Substitutions in a minibinder against a peroxiredoxin

The target was thioredoxin-dependent peroxiredoxin from a Deltaproteobacteria bacterium.

Target sequence: MKLQIGDKVPDFTTTAAFRDTDGRPQSSKWTLSEQVKKAPVLMVFYPGDNTRVCTKQLCDYRDNWASLSRFKVQIVGVSTNDKESHEKFAAEQNFQFPLLDDSSKEICRQLGMLMFGIGIAQRGFILVDAEMKARYVFKELLPVFKRTAAEVAEILKTHVN

Starting binder sequence: SLERLFLSRLDRVYEAGDEAEETGDTKPLLAAAEAHLKVFPDNPFVKAMFRIVRRYVERKAAQ

In silico complex, binder last:
Amino acid sequence: MKLQIGDKVPDFTTTAAFRDTDGRPQSSKWTLSEQVKKAPVLMVFYPGDNTRVCTKQLCDYRDNWASLSRFKVQIVGVSTNDKESHEKFAAEQNFQFPLLDDSSKEICRQLGMLMFGIGIAQRGFILVDAEMKARYVFKELLPVFKRTAAEVAEILKTHVN
Amino acid sequence: SLERLFLSRLDRVYEAGDEAEETGDTKPLLAAAEAHLKVFPDNPFVKAMFRIVRRYVERKAAQ
Repeated sequence: MKLQIGDKVPDFTTTAAFRDTDGRPQSSKWTLSEQVKKAPVLMVFYPGDNTRVCTKQLCDYRDNWASLSRFKVQIVGVSTNDKESHEKFAAEQNFQFPLLDDSSKEICRQLGMLMFGIGIAQRGFILVDAEMKARYVFKELLPVFKRTAAEVAEILKTHVN
Repeated sequence: SLERLFLSRLDRVYEAGDEAEETGDTKPLLAAAEAHLKVFPDNPFVKAMFRIVRRYVERKAAQ
């Protein structure tokens, strides 16, 4: 399925892995339709935990978090790794944003973000508004390409309010 | 798993690409892309990546 701007985004519930205020790995239930009531959600899809390109991309967002966190948007990572892998990755790298467990691959499959022929996420973004509609959809041509924090900030500036 | 193997091969291509940009030696990059394609010969993303790598290598050779 090819999700397009303006389409209704299918709801889902999963486990979000993050680090708590003490830096310890934690996880909690996470439902897209409940979260968008608080603020729009930018899903950052990446092929896998602890890979060089993904680590470089997500650490850039960590290192430039001030420029991203000024927007009223929730940023979440999504890959087909499970919650235990995500907990370790987020804690080791000190990410300020949670990582969603898509080990079932259903989030990526339903949103058209699963790589054809292999069970890993394509690199890309989906911005979901309070009405559960896609406001921005982007897929990298190749998984070696990535967007910088500055490029993400421009996306948020353009499409959030 | 196949997913881990795919990602491991992708990292090698990325590493070799950085090395090619830093040193000018594109042989490891071409070898890494060929190895990835050998394991996943029908994957459209791997095929596309190999074509882009080959074009990059050809461009560097012309400089």

All structures and outcomes here were predicted by computation, and none was measured.

1. Per the model, Leu7Met + Leu10Met probably impaired recognition of the target severely. In binder helix 1, Leu7 had packed against target Pro47, Thr51 and Ile120, and Leu10 against target Pro143 and Val144. The variant could not be placed reliably; flexible methionines may have fitted these patches less well than branched leucines.

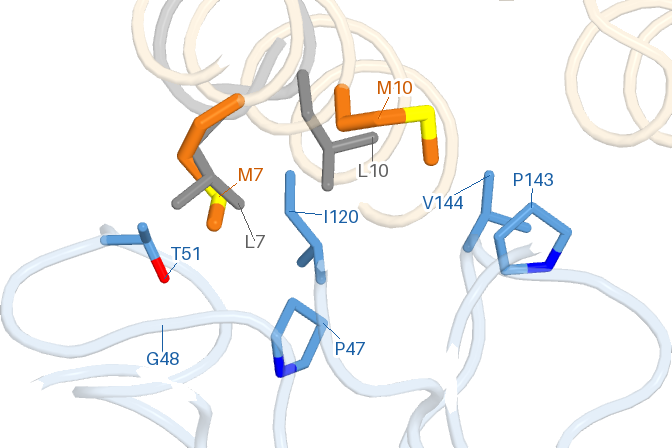
Leu7Met + Leu10Met near target Pro47, Ile120 and Pro143, with old side chains gray, new ones orange and target residues blue. Only one of the repeated predictions is pictured each time, with dashes for its possible hydrogen bonds; the text follows the consensus of the predictions, so the two can differ.

2. The predicted outcome of Phe6Leu + Tyr14Asp + Glu15Asp for target engagement was a large loss. Binder Phe6 had covered target Met115, Ile118 and Ile120, Tyr14 had hydrogen-bonded to target Lys56, and Glu15 had paired with target Arg52. No dependable complex emerged to show which shortened side chain mattered.

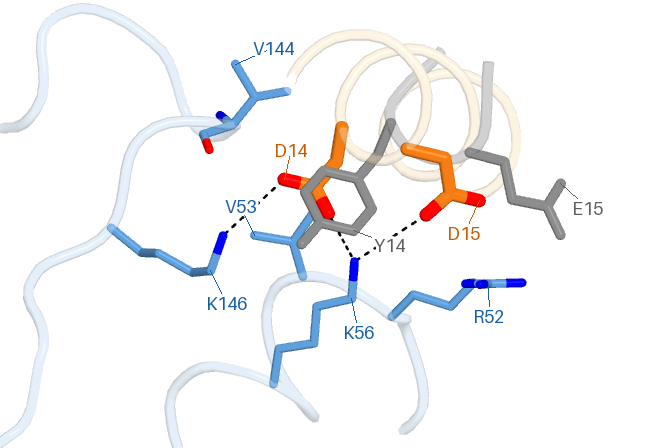
Tyr14Asp + Glu15Asp near target Arg52, Val53 and Lys56.

3. The Tyr14Asp + Asn43Tyr + Met49Phe design was predicted to bind better, and became the parent sequence. Binder Asp14 formed salt bridges with target Arg52 and Lys56, while Asp18 replaced Glu15 in pairing with that arginine. In helix 3, Phe49 kept the contact with target Leu142 and added Val144. Loop residue Tyr43 traded a hydrogen bond to the target Phe116 backbone for packing on Ile118. Charge pairing and broader hydrophobic coverage may both have helped.

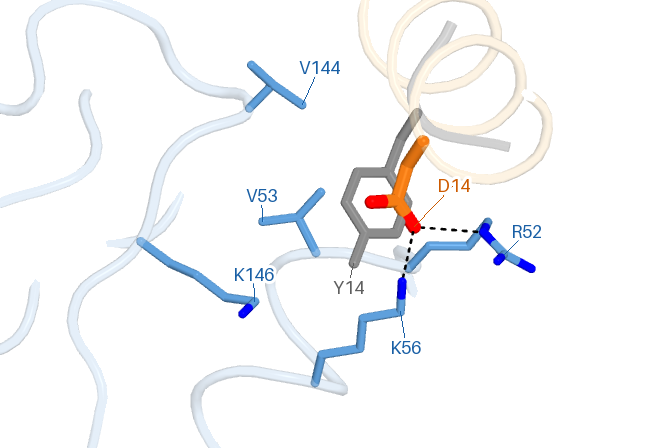
Tyr14Asp near target Arg52, Val53 and Lys56.

4. In this model, Phe45Gln + Ala48Met appeared to leave the binder better at binding, and both were carried forward. In helix 3, Phe45 had packed on target Pro143; Gln45 hydrogen-bonded to target Gln122 and touched Leu142. Met48 reached target Leu141 and Leu142, where the small alanine had made no lasting contact.

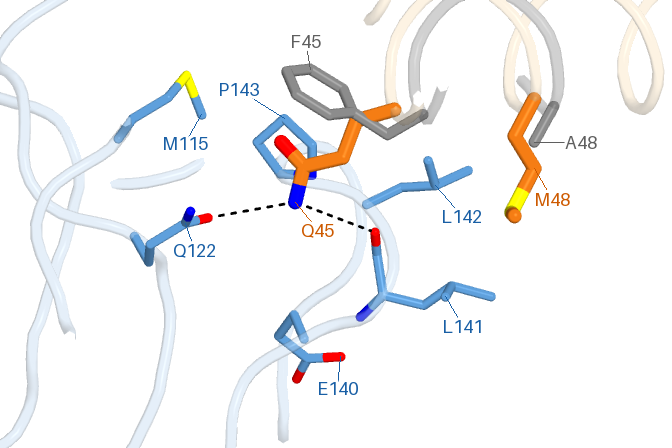
Phe45Gln + Ala48Met near target Gln122, Leu141 and Leu142.

5. Per the model, Leu5Ser + Leu10Ile probably left recognition intact, and the parent sequence was retained. Binder position 5 stayed out of the interface, and Ile10 preserved the packing on target Pro143 and Val144, suggesting that this patch accepted either isomer.

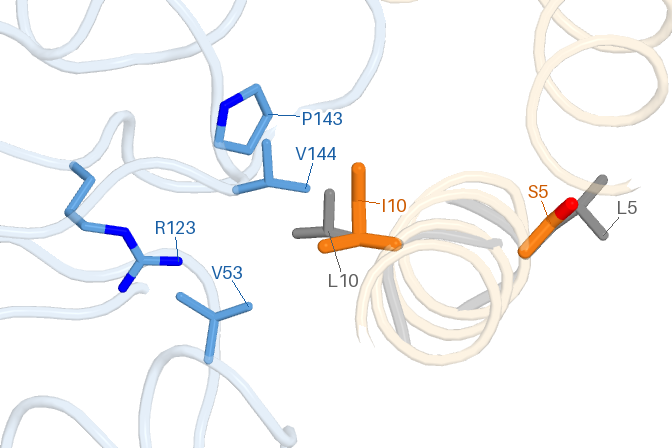
Leu5Ser + Leu10Ile, with target Pro143 and Val144.

6. The computed outcome of Glu3Tyr + Met48Lys was a steep loss of engagement. Binder Tyr3 still touched target Ile120 but lacked glutamate's salt bridge to target Lys105. Lys48 kept target Leu141 but lost Leu142, and brought a charge to a hydrophobic surface. Either change could have been costly.

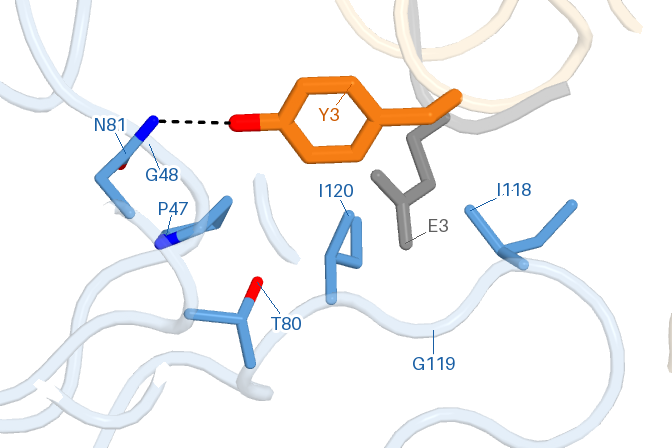
Glu3Tyr near target Ile118, Gly119 and Ile120.

7. The Asp14Tyr + Tyr43Asn + Phe49Met design, which reversed design 3, was predicted to bind much worse. Binder Tyr14 packed against target Arg52 and Lys56 without aspartate's salt bridges, and Met49 no longer reached target Val144. Binder Asn43 regained its hydrogen bond to target Phe116, and Glu15 its pairing with target Arg52, apparently without compensating.

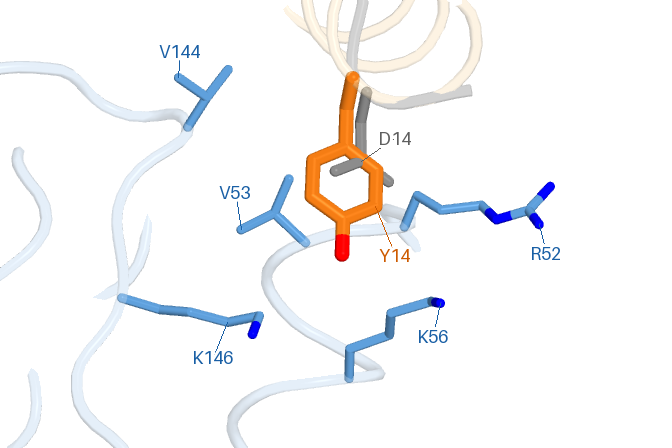
Asp14Tyr near target Arg52, Val53 and Lys56.

8. In this model, Leu10Phe + Glu15Asp appeared to leave the binder far worse at binding, with no trustworthy placement. A ring at binder position 10 may have crowded target Pro143 and Val144, although shortening Glu15, which had rested on target Arg52, could also have contributed.

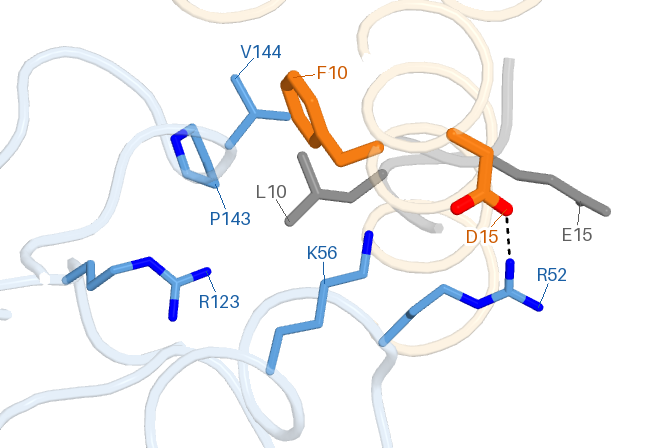
Leu10Phe + Glu15Asp near target Arg52, Pro143 and Val144.

9. Per the model, Leu7Lys + Asp14Gly + Tyr43Arg probably impaired recognition greatly. The complex was too uncertain to interpret. Binder Leu7 and Tyr43 had touched target Ile120 and Ile118, respectively, both unpromising partners for a positive charge. Glycine removed the acid facing target Arg52 and Lys56, and generally destabilizes helices.

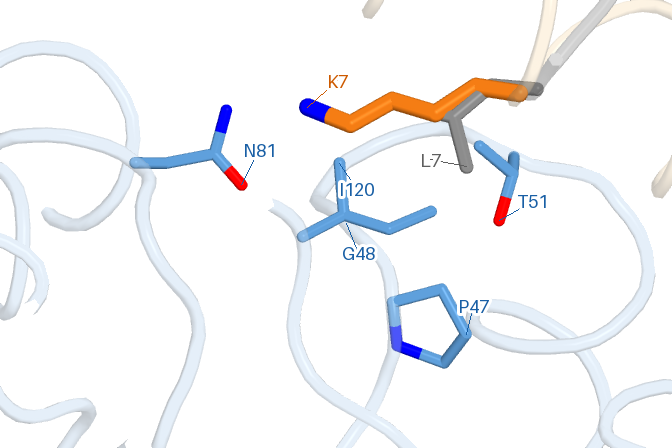
Leu7Lys near target Pro47, Thr51 and Ile120.

10. The predicted outcome of Val39Glu + Tyr43Asn was an improvement in engagement, giving a new parent sequence. Binder position 39, in helix 2, had no persistent target contact before or after. Asn43 only grazed target Phe116 and Ile118, while binder Pro44 settled back onto that phenylalanine. The contacts did not clearly explain the gain, but it suggested that the loss in design 7 came from position 14 or 49.

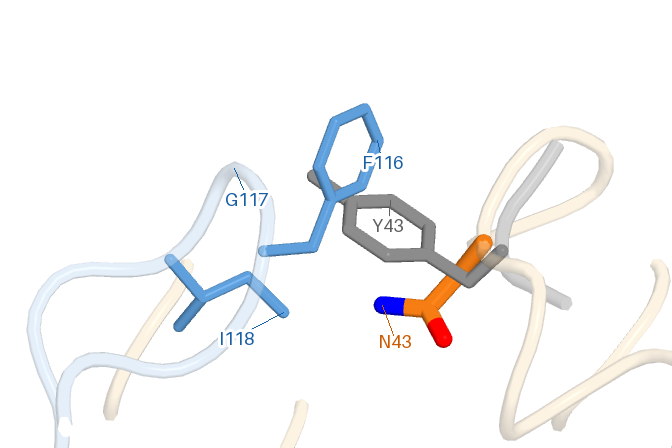
Tyr43Asn near target Phe116 and Ile118.

11. The Leu7Met + Lys27Ser + Gln45Glu design was predicted to bind far worse. Binder Met7 kept leucine's partners, and position 27 remained off the interface. Gln45 had hydrogen-bonded to target Gln122 and the Leu141 backbone, whereas Glu45 made only glancing contacts. Unlike an amide, a carboxylate cannot donate hydrogen bonds, a plausible contributor to the loss.

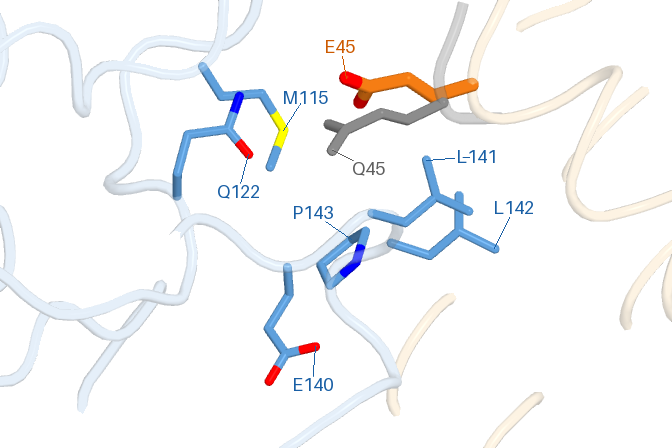
Gln45Glu near target Gln122, Leu141 and Leu142.

12. In this model, Leu7Val + Leu10Val + Met48Tyr appeared to weaken binding substantially. Binder Val7 lost target Pro47 and Ile120, and Val10 lost target Val144, as though valine were too short. Tyr48 gave up target Leu141, and binder Gln45 lost its hydrogen bond to target Gln122.

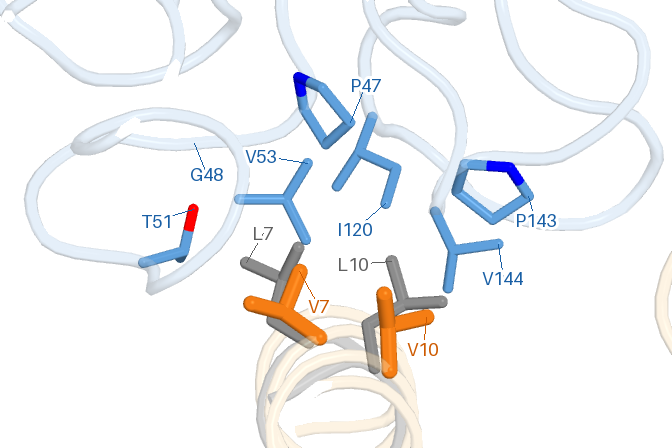
Leu7Val + Leu10Val near target Thr51, Ile120 and Pro143.

13. Per the model, Pro44Met + Gln45Phe probably impaired recognition. Binder Met44 abandoned proline's contact with target Phe116. Phe45 packed broadly, against target Met115, Gln122 and Leu141 through Pro143, but could not make glutamine's hydrogen bonds. As in design 4, the comparison favored glutamine, though neither isolated it.

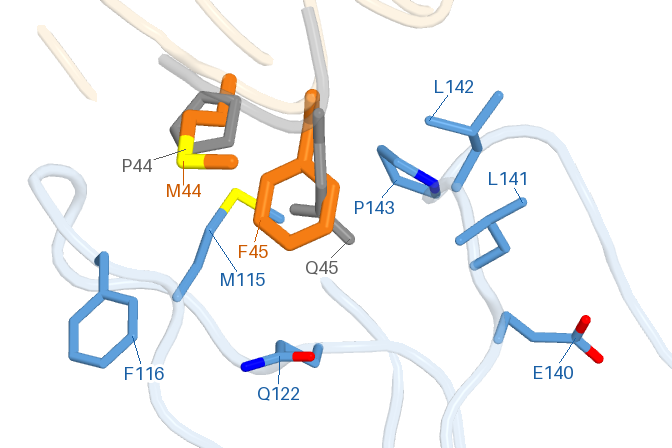
Pro44Met + Gln45Phe near target Phe116, Gln122 and Leu142.

14. The modelled outcome of Leu7Met + Asp11Ser was a major loss of engagement, and no credible complex formed. Binder Asp11 had packed on target Thr51 and Arg52 and hydrogen-bonded to the arginine's backbone. Serine may have fallen short of that bond, though the methionine was also suspect.

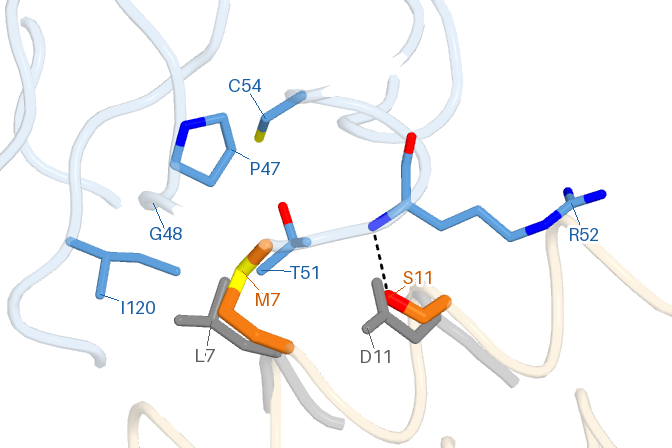
Leu7Met + Asp11Ser near target Thr51, Arg52 and Ile120.

15. The Leu7Met + Asp14Ser design was predicted to bind much worse. Binder Met7 again touched target Pro47, Thr51 and Ile120. Ser14 offered a hydrogen bond to target Arg52 in place of salt bridges to Arg52 and Lys56. The missing charge was a likely cause, although every design containing Met7 fared poorly.

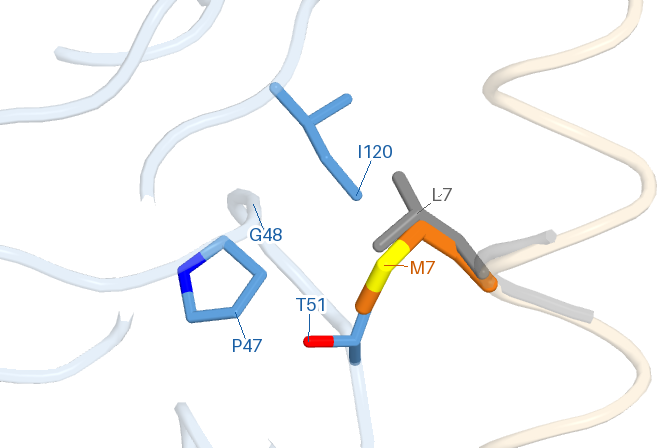
Leu7Met near target Pro47, Thr51 and Ile120.

16. In this model, Phe6Leu + Met48Gln appeared to leave the binder far poorer at binding, with its position unresolved. Leucine offered less surface to target Met115, Ile118 and Ile120, and glutamine was a more polar partner for target Leu141 and Leu142. Hydrophobic packing may have suffered at both sites.

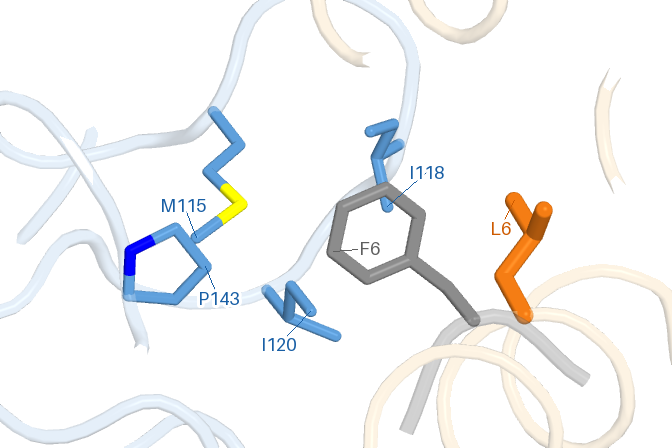
Phe6Leu near target Met115, Ile118 and Ile120.

17. Per the model, Asp11Glu + Met48Tyr probably impaired recognition sharply, leaving no reliable arrangement to inspect. Binder Glu11 kept the charge but may have been too long for the hydrogen bond to the target Arg52 backbone. Tyr48, facing the target's leucines, had also featured in the loss in design 12.

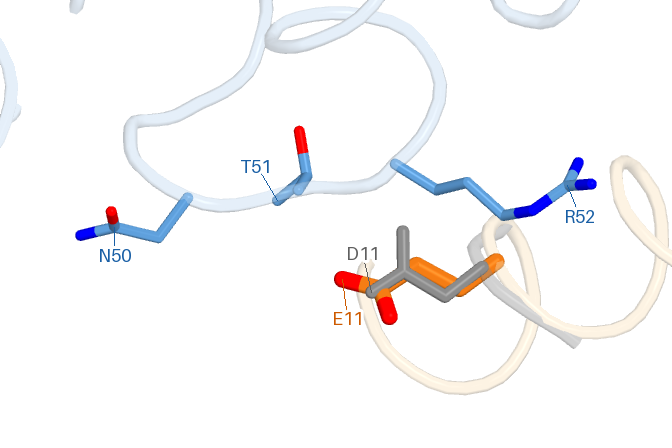
Asp11Glu near target Thr51 and Arg52.

18. The predicted outcome of Phe6Asp + Gln45Leu was a heavy loss of engagement. The binder's placement was uncertain, but each substitution opposed the local chemistry: Asp6 put a charge toward target Met115, Ile118 and Ile120, and Leu45 could not hydrogen-bond to target Gln122.

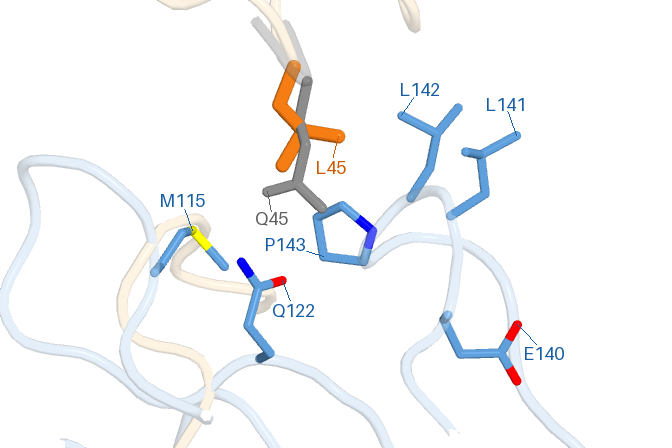
Gln45Leu, overlaid on the parent sequence's pose, near target Gln122 and Leu141.

19. The Glu3Lys + Glu15Asp design was predicted to bind far worse. Binder Lys3 sat close to target Lys105, replacing a salt bridge with likely repulsion. Asp15 paired with target Arg52 and Lys56, but binder Asp14 and Asp18 both lost their bridges to that arginine, so the new pairing seemed largely to displace existing ones.

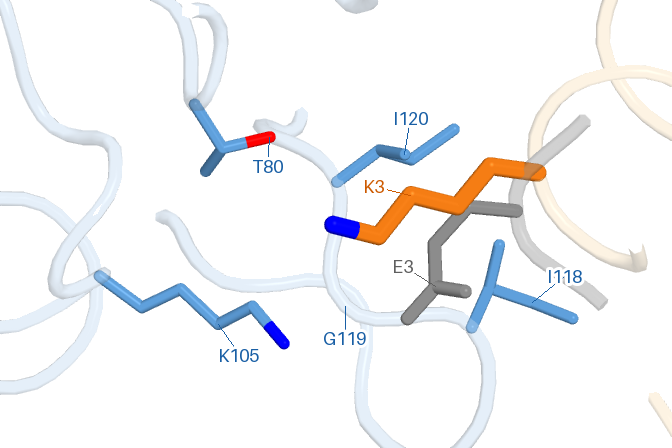
Glu3Lys near target Lys105, Gly119 and Ile120.

Design 10 was the best overall and was predicted to bind far better than the starting binder. It carried Tyr14Asp + Val39Glu + Phe45Gln + Ala48Met + Met49Phe, with position 43 restored to asparagine.

Final binder sequence: SLERLFLSRLDRVDEAGDEAEETGDTKPLLAAAEAHLKEFPDNPQVKMFFRIVRRYVERKAAQ

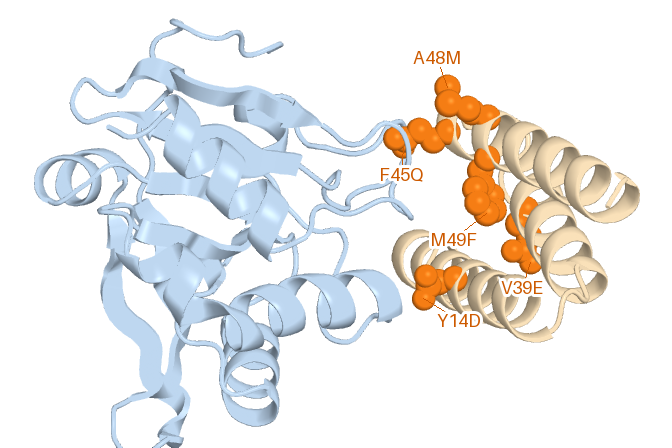
The final complex, with the target pale blue, the binder pale orange and side chains that differ from the start as orange spheres.

Because substitutions came in groups, the preferences at individual positions remained inferences. On binder helix 1, the predictions favored Phe6 against target Met115, Ile118 and Ile120, Leu7 against target Pro47, Thr51 and Ile120, and leucine or isoleucine at position 10 against target Pro143 and Val144. They favored acids around this hydrophobic strip: Glu3 for target Lys105, Asp11 for the target Arg52 backbone, and Asp14 with Asp18 for target Arg52 and Lys56.

On binder helix 3, the predictions favored Pro44 against target Phe116, an amide at position 45 for target Gln122 and the Leu141 backbone, and hydrophobic Met48 and Phe49 over target Leu141, Leu142 and Val144. They disfavored designs that shortened or charged the hydrophobic anchors, neutralized positions 3 or 14, shortened Glu15, replaced Gln45, or put a positive charge beside target Lys105.